# A nanobody against a NifU family protein, change by change

Our target is the SUF system NifU family Fe-S cluster assembly protein from an Erysipelotrichia bacterium.

Target sequence: MHTIKDNPILKREIMMDHYESPRNFQLSNDSFYRQIHVYSQSCQDDIHLQILINKDIIEDVRFEGKACVIATAATSIMTELIKGCSIKQANEIIENYFAMINQKEYDENLLKEAVALETIGKQANRISCATLSWNGLKELLNENEKKQSESNKN

Starting nanobody, numbered sequentially along the chain: QVQLQESGGGLVQPGGSLRLSCTASESILNIVVMGWYRQISGKERELVARIFGKSGRTDYSDSVKGRFTITRDNTKNTVYLQMNSLKRGDTAVYYCNALAERNGDLLDIWGQGTQVTVSS

Predicted complex (target, then binder):
Amino acid sequence: MHTIKDNPILKREIMMDHYESPRNFQLSNDSFYRQIHVYSQSCQDDIHLQILINKDIIEDVRFEGKACVIATAATSIMTELIKGCSIKQANEIIENYFAMINQKEYDENLLKEAVALETIGKQANRISCATLSWNGLKELLNENEKKQSESNKN
Amino acid sequence: QVQLQESGGGLVQPGGSLRLSCTASESILNIVVMGWYRQISGKERELVARIFGKSGRTDYSDSVKGRFTITRDNTKNTVYLQMNSLKRGDTAVYYCNALAERNGDLLDIWGQGTQVTVSS
């Protein structure tokens, strides 16, 4: 069995595939998408991220922008992994992704293709590229949670 | 080219009902969301109702909640809008909209619109 974790050639192939053919790489004009702009002060990574949430389900995740290979691939993989998840599942995936980047224990089966970014956590100057859009997603989910709590306090 | 075929508009008295339908011409699309918008004369186009492709969940504007119902027939790639208890303020051009994916491209597809007129 060839897992991503144990196969450096497969990790590189996954990253290059997502860089050259990024998934969900087109923003929507639908006003019901929530959007955030994330950028790195230390480089020219500049990403716009969108989510479409109905109640507790993330129906769609999209992005556009200009970014390095790591940031583009990490974002492309994230959009595929989170699309269709509940907010609870998405938060669990986020926690495992940051655990992986921080060289802690994580659930390989939960992260799927995101495991291709495992070794990036060993290099401090690349961590920001690998986490830029994931931090944006955390912020979008936190904003949605606050909004939902406020509307329920009627 | 994917097209949306709308039907069911017309003239109705206040308190009456109409059923709009919208069918996508091709069934190969991965539908993110389909639904109905309307444009009341002199106003911007606004959401009426939509149904999400993956979850099947629905979303309604406040002005139509309890009166309008959106449903989807996955076997025909069709959505319906049942409009009950119609009011004069519901008079508008109703547009079907679909947000769909095809081979990684996001398509935002609009019908040509169908007139609904509520008048005695």

All the structures and binding effects here are computed rather than measured, and they may be mistaken.

## CDR2 and the target's strands

We begin with F52R+S55H, and predicted binding suffers. In the binder, F52 lies against the target's L52, N54 and E59, while S55 hydrogen-bonds to that glutamate. The variant cannot be placed reliably, perhaps because it trades a flat ring for a flexible, charged chain and a small hydroxyl for a bulky ring. The starting design remains our template, the best so far.

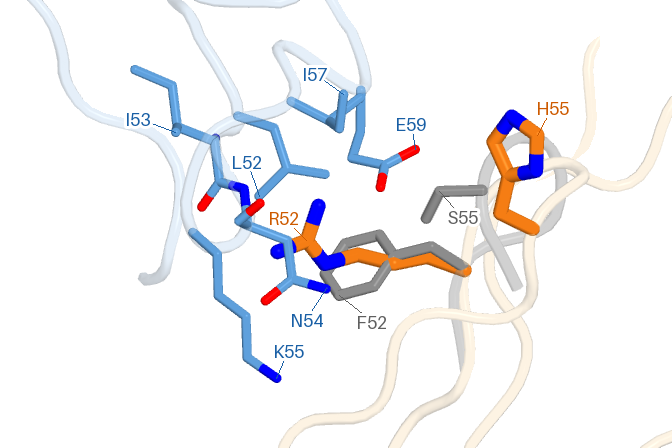
F52R+S55H, overlaid on the template's pose near target L52, N54 and E59, with old side chains gray, new ones orange and target residues blue. Each close-up shows one of several predicted models, with close polar atoms joined by dashes; the discussion ignores those that don't recur across predictions.

For R57N+D59E, the prediction is strongly favorable. The binder's R57 forms a salt bridge with target D56 and a hydrogen bond to the backbone of target N54. Asparagine gives up the bridge, but hydrogen-bonds to N54 and rests against the target's K55. The binder's new E59 only grazes target N54, where its aspartate had no steady contact.

Nearby, binder K54 gains packing and a backbone hydrogen bond with the target's own E59, so the loop may be settling more closely. We cannot divide the credit, and both changes enter the template.

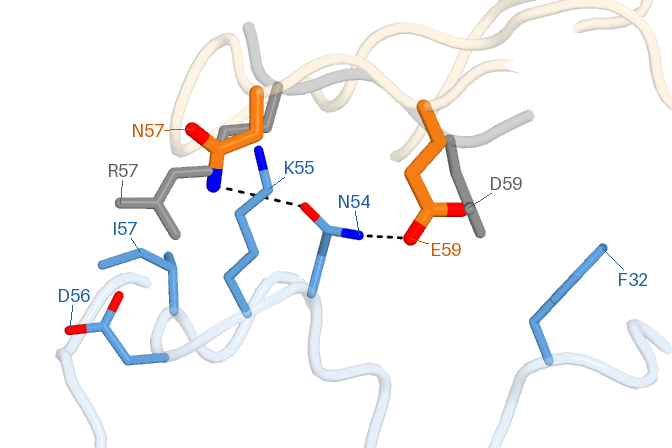
R57N+D59E beside target N54, K55 and D56.

The model suggests that K54R+N57Y+E59D leaves affinity far lower than before. This trial alters the binder lysine lying along target E59 and G84, swaps the new asparagine for a large ring, and shortens the binder's glutamate again. No dependable pose emerges, so the culprit is unclear, and we keep the template.

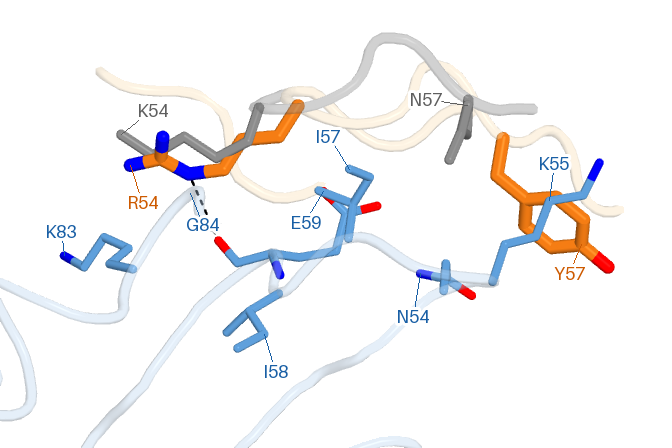
K54R and N57Y near target N54, K55, E59 and G84.

## CDR3 and the charged patch

With L99Y+E101Y, predicted binding suffers badly. Binder L99 leans on target Y33, and binder E101 forms salt bridges with target R62 and K83, despite the like charge of target D60 nearby. Tyrosine cannot supply that negative charge, which may be why the variant finds no convincing position.

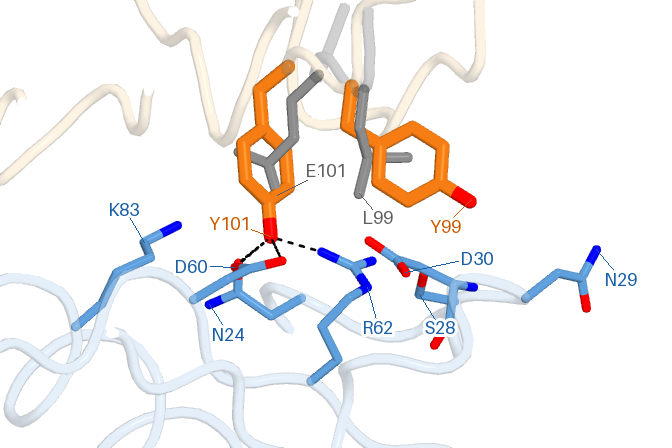
L99Y+E101Y near target D60, R62 and K83.

F52V+L106R comes out as strongly unfavorable in the prediction, with its placement uncertain. Valine removes the binder's ring from target L52 and N54. Binder L106 packs against target S28 and R62, with a backbone hydrogen bond to target Q26. An arginine there would plausibly bring positive charge up against R62.

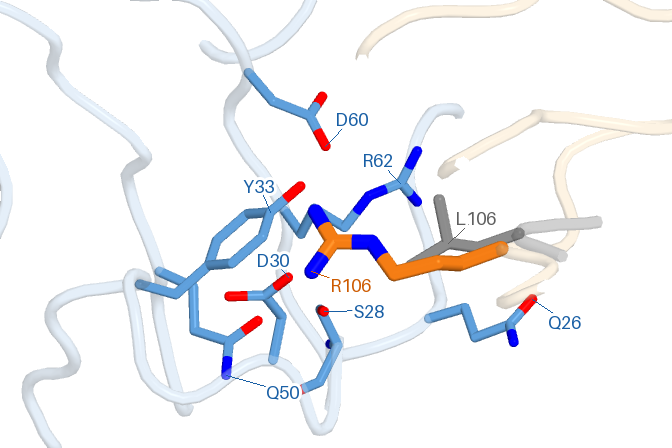
L106R, overlaid on the template's pose near target Q26, S28 and R62.

By the model's estimate, V32S+L106E leaves affinity much lower. Binder V32, in CDR1, packs against target D60, and serine offers less nonpolar surface. You might expect glutamate at 106 to pair with target R62, but no trustworthy complex appears. Leucine's packing may matter more than charge, although the CDR1 change could also be responsible.

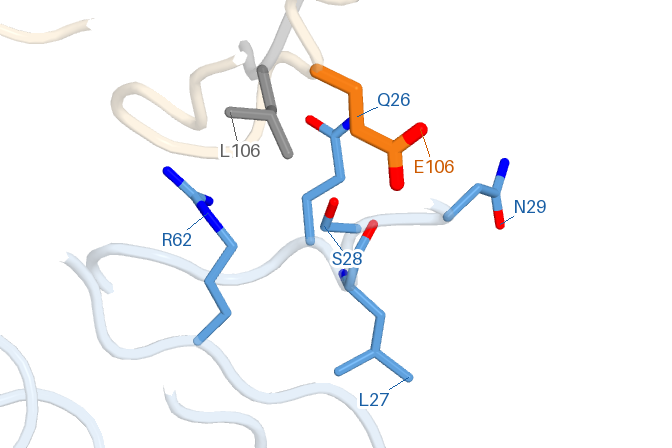
L106E, overlaid on the template's pose near target Q26, S28 and R62.

## The CDR2 turn and its flanks

As for G53M+S55N+E59Q, predicted binding falls steeply, and the pose is unresolved. Binder G53 brushes target E59, and binder S55 now sits against target I57, bonding to target E59 through both backbone and side chain. Larger residues could crowd this turn. The remaining change neutralizes the binder's E59, which scarcely reaches target N54.

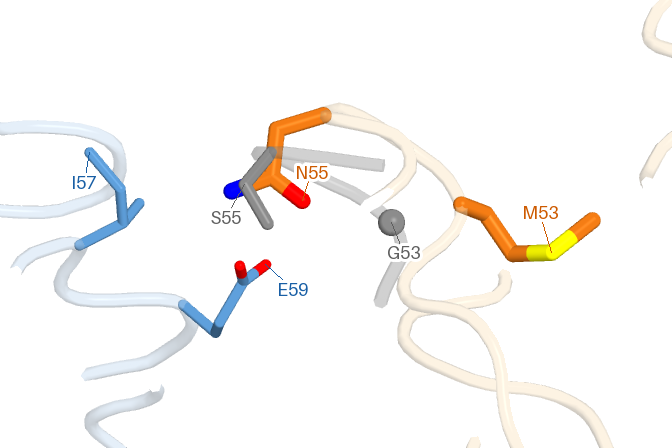
G53M and S55N, overlaid on the template's pose beside target I57 and E59.

The forecast for N30H+R50Q+D105E is very unfavorable, with no settled binding position. In the binder, N30 has no lasting target contact and D105 just skims target Q26. R50 lies against target F32, and in the starting design it also pairs with target D30. Losing that long, positive side chain is a plausible cause, though this trial does not isolate it.

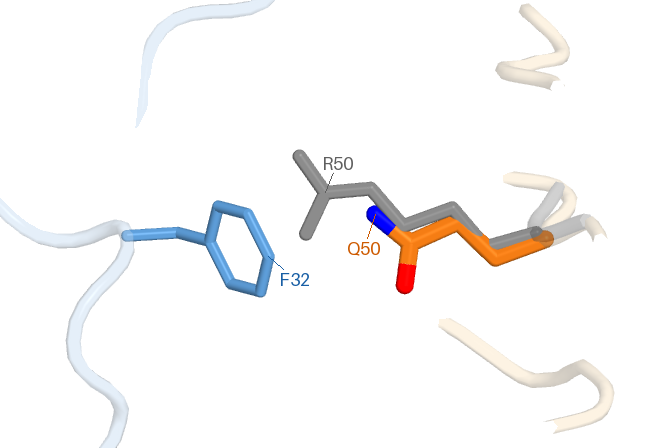
R50Q, overlaid on the template's pose beside target F32.

The model puts affinity for R50Y+K54M far below the template's and cannot place the variant with confidence. Binder R50 lies on target F32, and binder K54 on target E59 and G84. Both replacements could still pack, but both remove positive charge, which may be costly near the target's acidic D30 and E59.

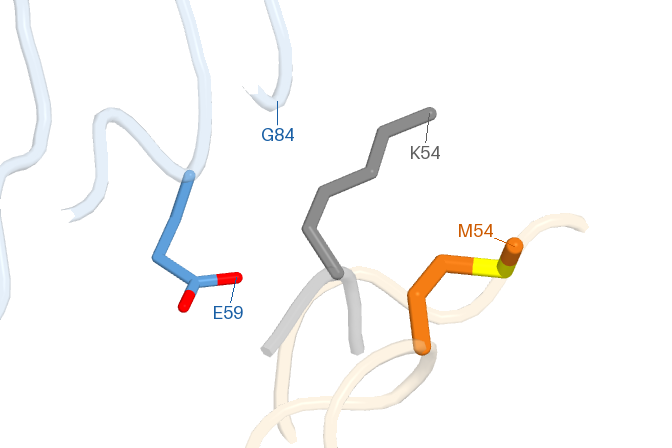
K54M, overlaid on the template's pose near target E59 and G84.

## Across CDR2 and CDR3

On G53V+E101K+L106Q, the prediction is that binding suffers heavily. Lysine at binder position 101 would face target R62 and K83, presumably turning attraction into repulsion. Meanwhile, valine adds bulk beside target E59, and glutamine makes the contact with target S28 and R62 polar. With no clear pose, these remain inferences.

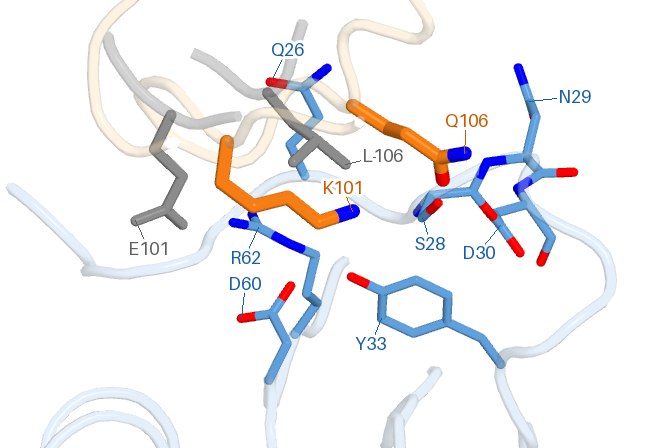
E101K and L106Q, overlaid on the template's pose near target Q26, S28, D60 and R62.

S55A+L106R is predicted to be highly unfavorable, and its position is again in doubt. Alanine is small enough for the binder's turn, but lacks the hydroxyl that bonds to target E59. Arginine once more replaces the leucine beside target R62, so we cannot tell what losing the hydroxyl costs by itself.

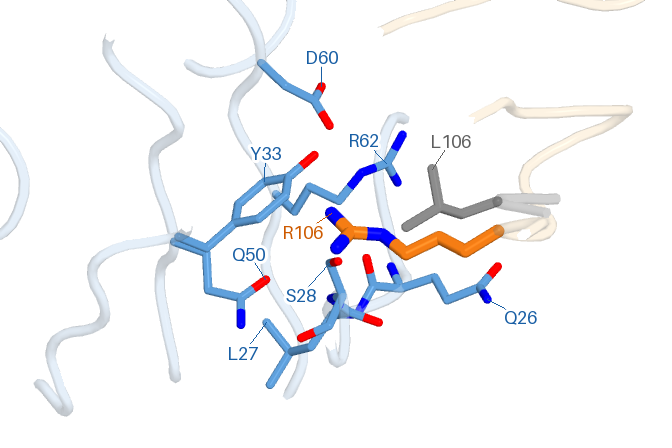
L106R, overlaid on the template's pose among target Q26, S28, D60 and R62.

The model suggests that F52Y+D105E leaves affinity higher than before. The binder's tyrosine keeps phenylalanine's contacts with target L52, N54 and E59, and E105, like the aspartate, only skims target Q26. Elsewhere, binder E59 comes to rest on target F32.

These small differences do not clearly explain the gain. Still, since arginine and valine at 52 both appeared in weaker variants, an aromatic ring seems to suit this site. We carry both changes forward.

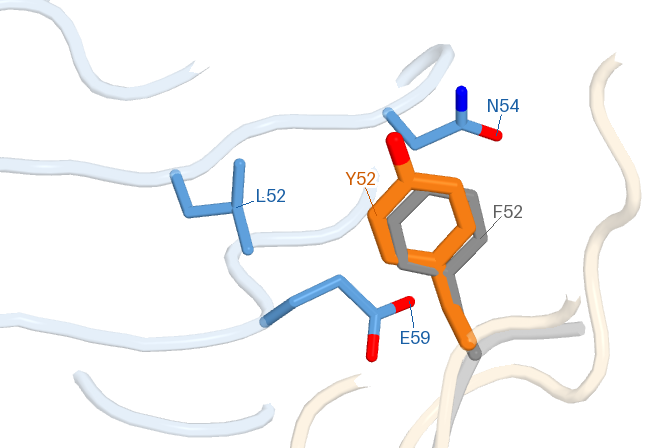
F52Y against target L52, N54 and E59.

With E59Y+L106Y, expected binding drops sharply, and no reliable pose is found. The binder's E59 rests on target F32, and its L106 fits against target Q26, S28 and R62. Tyrosine is broader and stiffer than either, and may not fit one or both spaces.

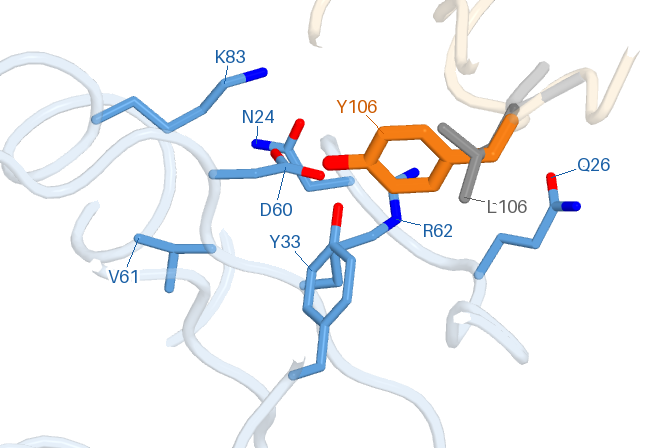
L106Y, overlaid on the template's pose near target Q26, D60 and R62.

For A100L+R102L+G104R, the computed effect is favorable. None of these binder positions has a steady target contact beforehand, and the new leucines make none either. R104 approaches target R23, a like charge that should hardly help. Binder L99 gains packing on target D30, while binder E59 loses its contact with target F32.

Direct contacts do not account for this result, though a change in the shape or flexibility of CDR3 might. The whole set joins the template.

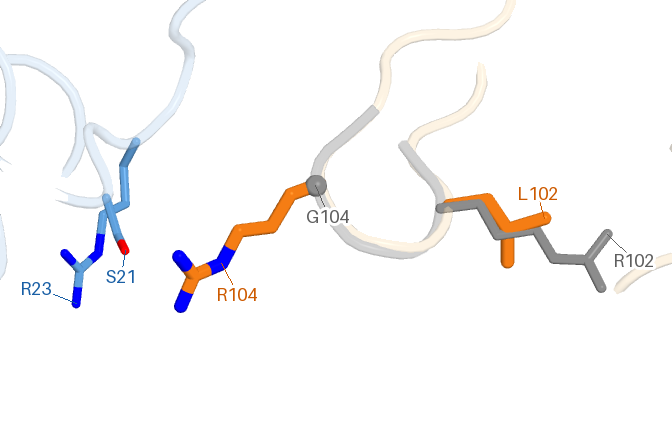
G104R and R102L, with target S21 and R23.

According to the model, K54A+S55E+N57Y leaves affinity much weaker, with no well-defined complex. Alanine removes the binder's long side chain from target E59, K83 and G84. Glutamate at 55 would put a negative charge where serine bonds to target E59. Tyrosine adds bulk at 57, where asparagine now only brushes target N54, K55 and I57.

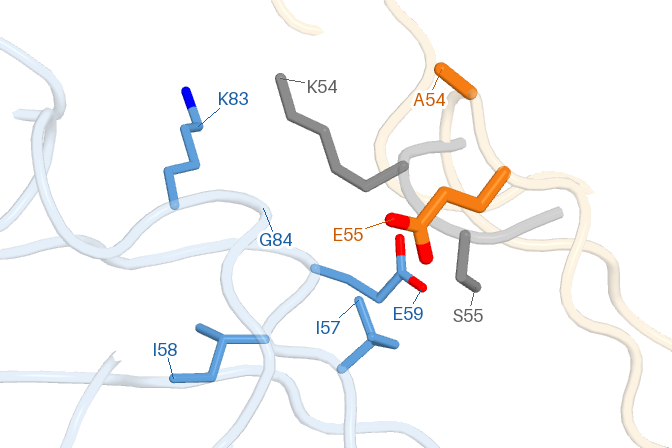
K54A and S55E, overlaid on the template's pose near target I57, E59, K83 and G84.

## Around target R62 and K83

Turning to E101D+L106W, predicted binding suffers greatly, and here we have a pose to inspect. The binder's shorter aspartate keeps the salt bridge with target K83 but loses the one with R62, although it also avoids the close approach to D60. Tryptophan spreads over target Q26, S28, D60 and R62, yet the backbone hydrogen bond to Q26 disappears. Broader packing apparently fails to make up for the lost polar contacts.

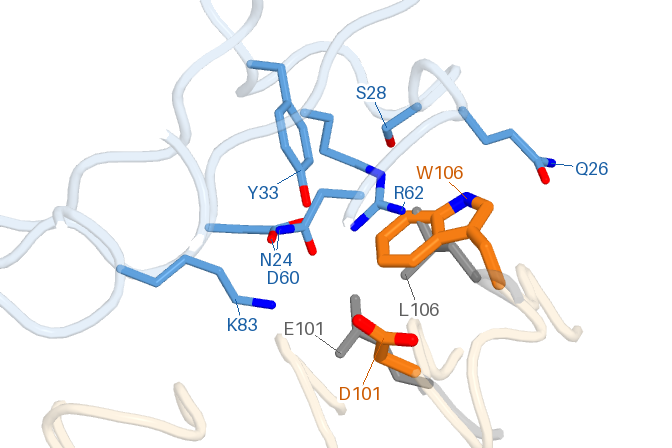
E101D+L106W among target Q26, S28, D60, R62 and K83.

R50F+E101W+E105Y is strongly unfavorable by prediction, and the variant has no credible placement. In the template, binder R50 pairs with target D30 and packs on F32, binder E101 bridges target R62 and K83, and binder E105 grazes Q26. Uncharged rings cannot form those salt bridges, which probably contributes to the loss.

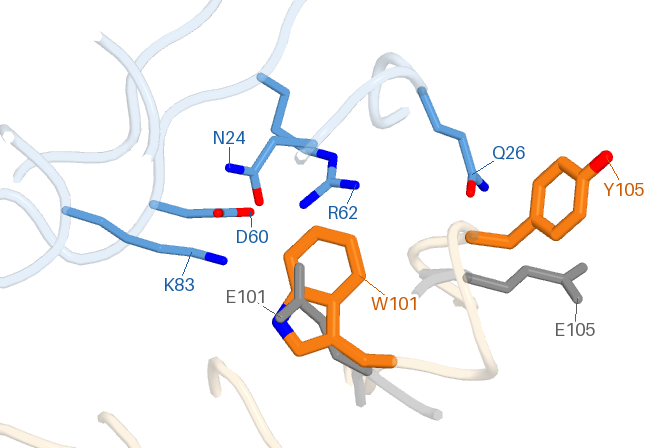
E101W and E105Y, overlaid on the template's pose near target Q26, R62 and K83.

## The whole interface

The best design overall carries F52Y+R57N+D59E+A100L+R102L+G104R+D105E. It is predicted to bind far better than the start, with a confidently modelled interface.

Final sequence: QVQLQESGGGLVQPGGSLRLSCTASESILNIVVMGWYRQISGKERELVARIYGKSGNTEYSDSVKGRFTITRDNTKNTVYLQMNSLKRGDTAVYYCNALLELNRELLDIWGQGTQVTVSS

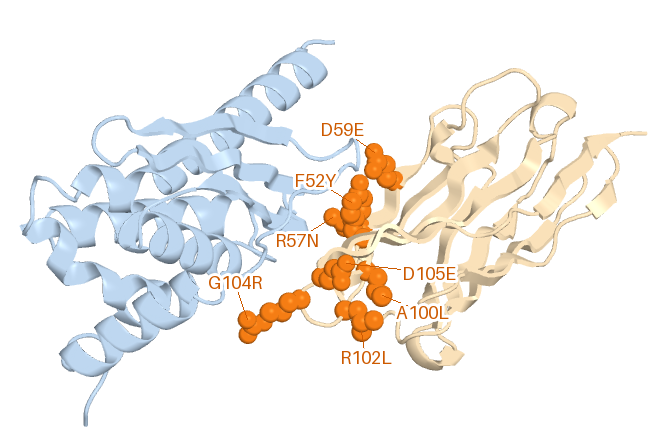
The final complex, with the target pale blue, the binder pale orange and side chains that differ from the start as orange spheres.

So what does this target want? Since every trial combines changes, we are reading patterns rather than isolated effects.

In CDR2, the predictions favor an aromatic ring at binder position 52, against target L52, N54 and E59. They favor lysine at 54 and a small hydroxyl at 55, both engaging target E59, with glycine kept at 53. Arginine at 50 pairs with target D30 and joins the binder's framework L47 on target F32. Asparagine at 57 and glutamate at 59 are favored together, despite little direct contact in the final design.

In CDR3, the predictions favor glutamate at 101, long enough to reach both target R62 and K83. They favor leucine at 106, packing on target S28 and R62 while its backbone bonds to Q26. Binder L99 and, in CDR1, V32 add modest packing against target D30 and D60. Positions 100, 102 and 104 accept substantial change.

The predictions weigh against crowding the CDR2 turn, removing the positive charges at 50 and 54, or shortening, neutralizing or reversing the acid at 101. They also weigh against replacing L106, where charged, polar and aromatic substitutes all appear only in variants expected to bind far worse.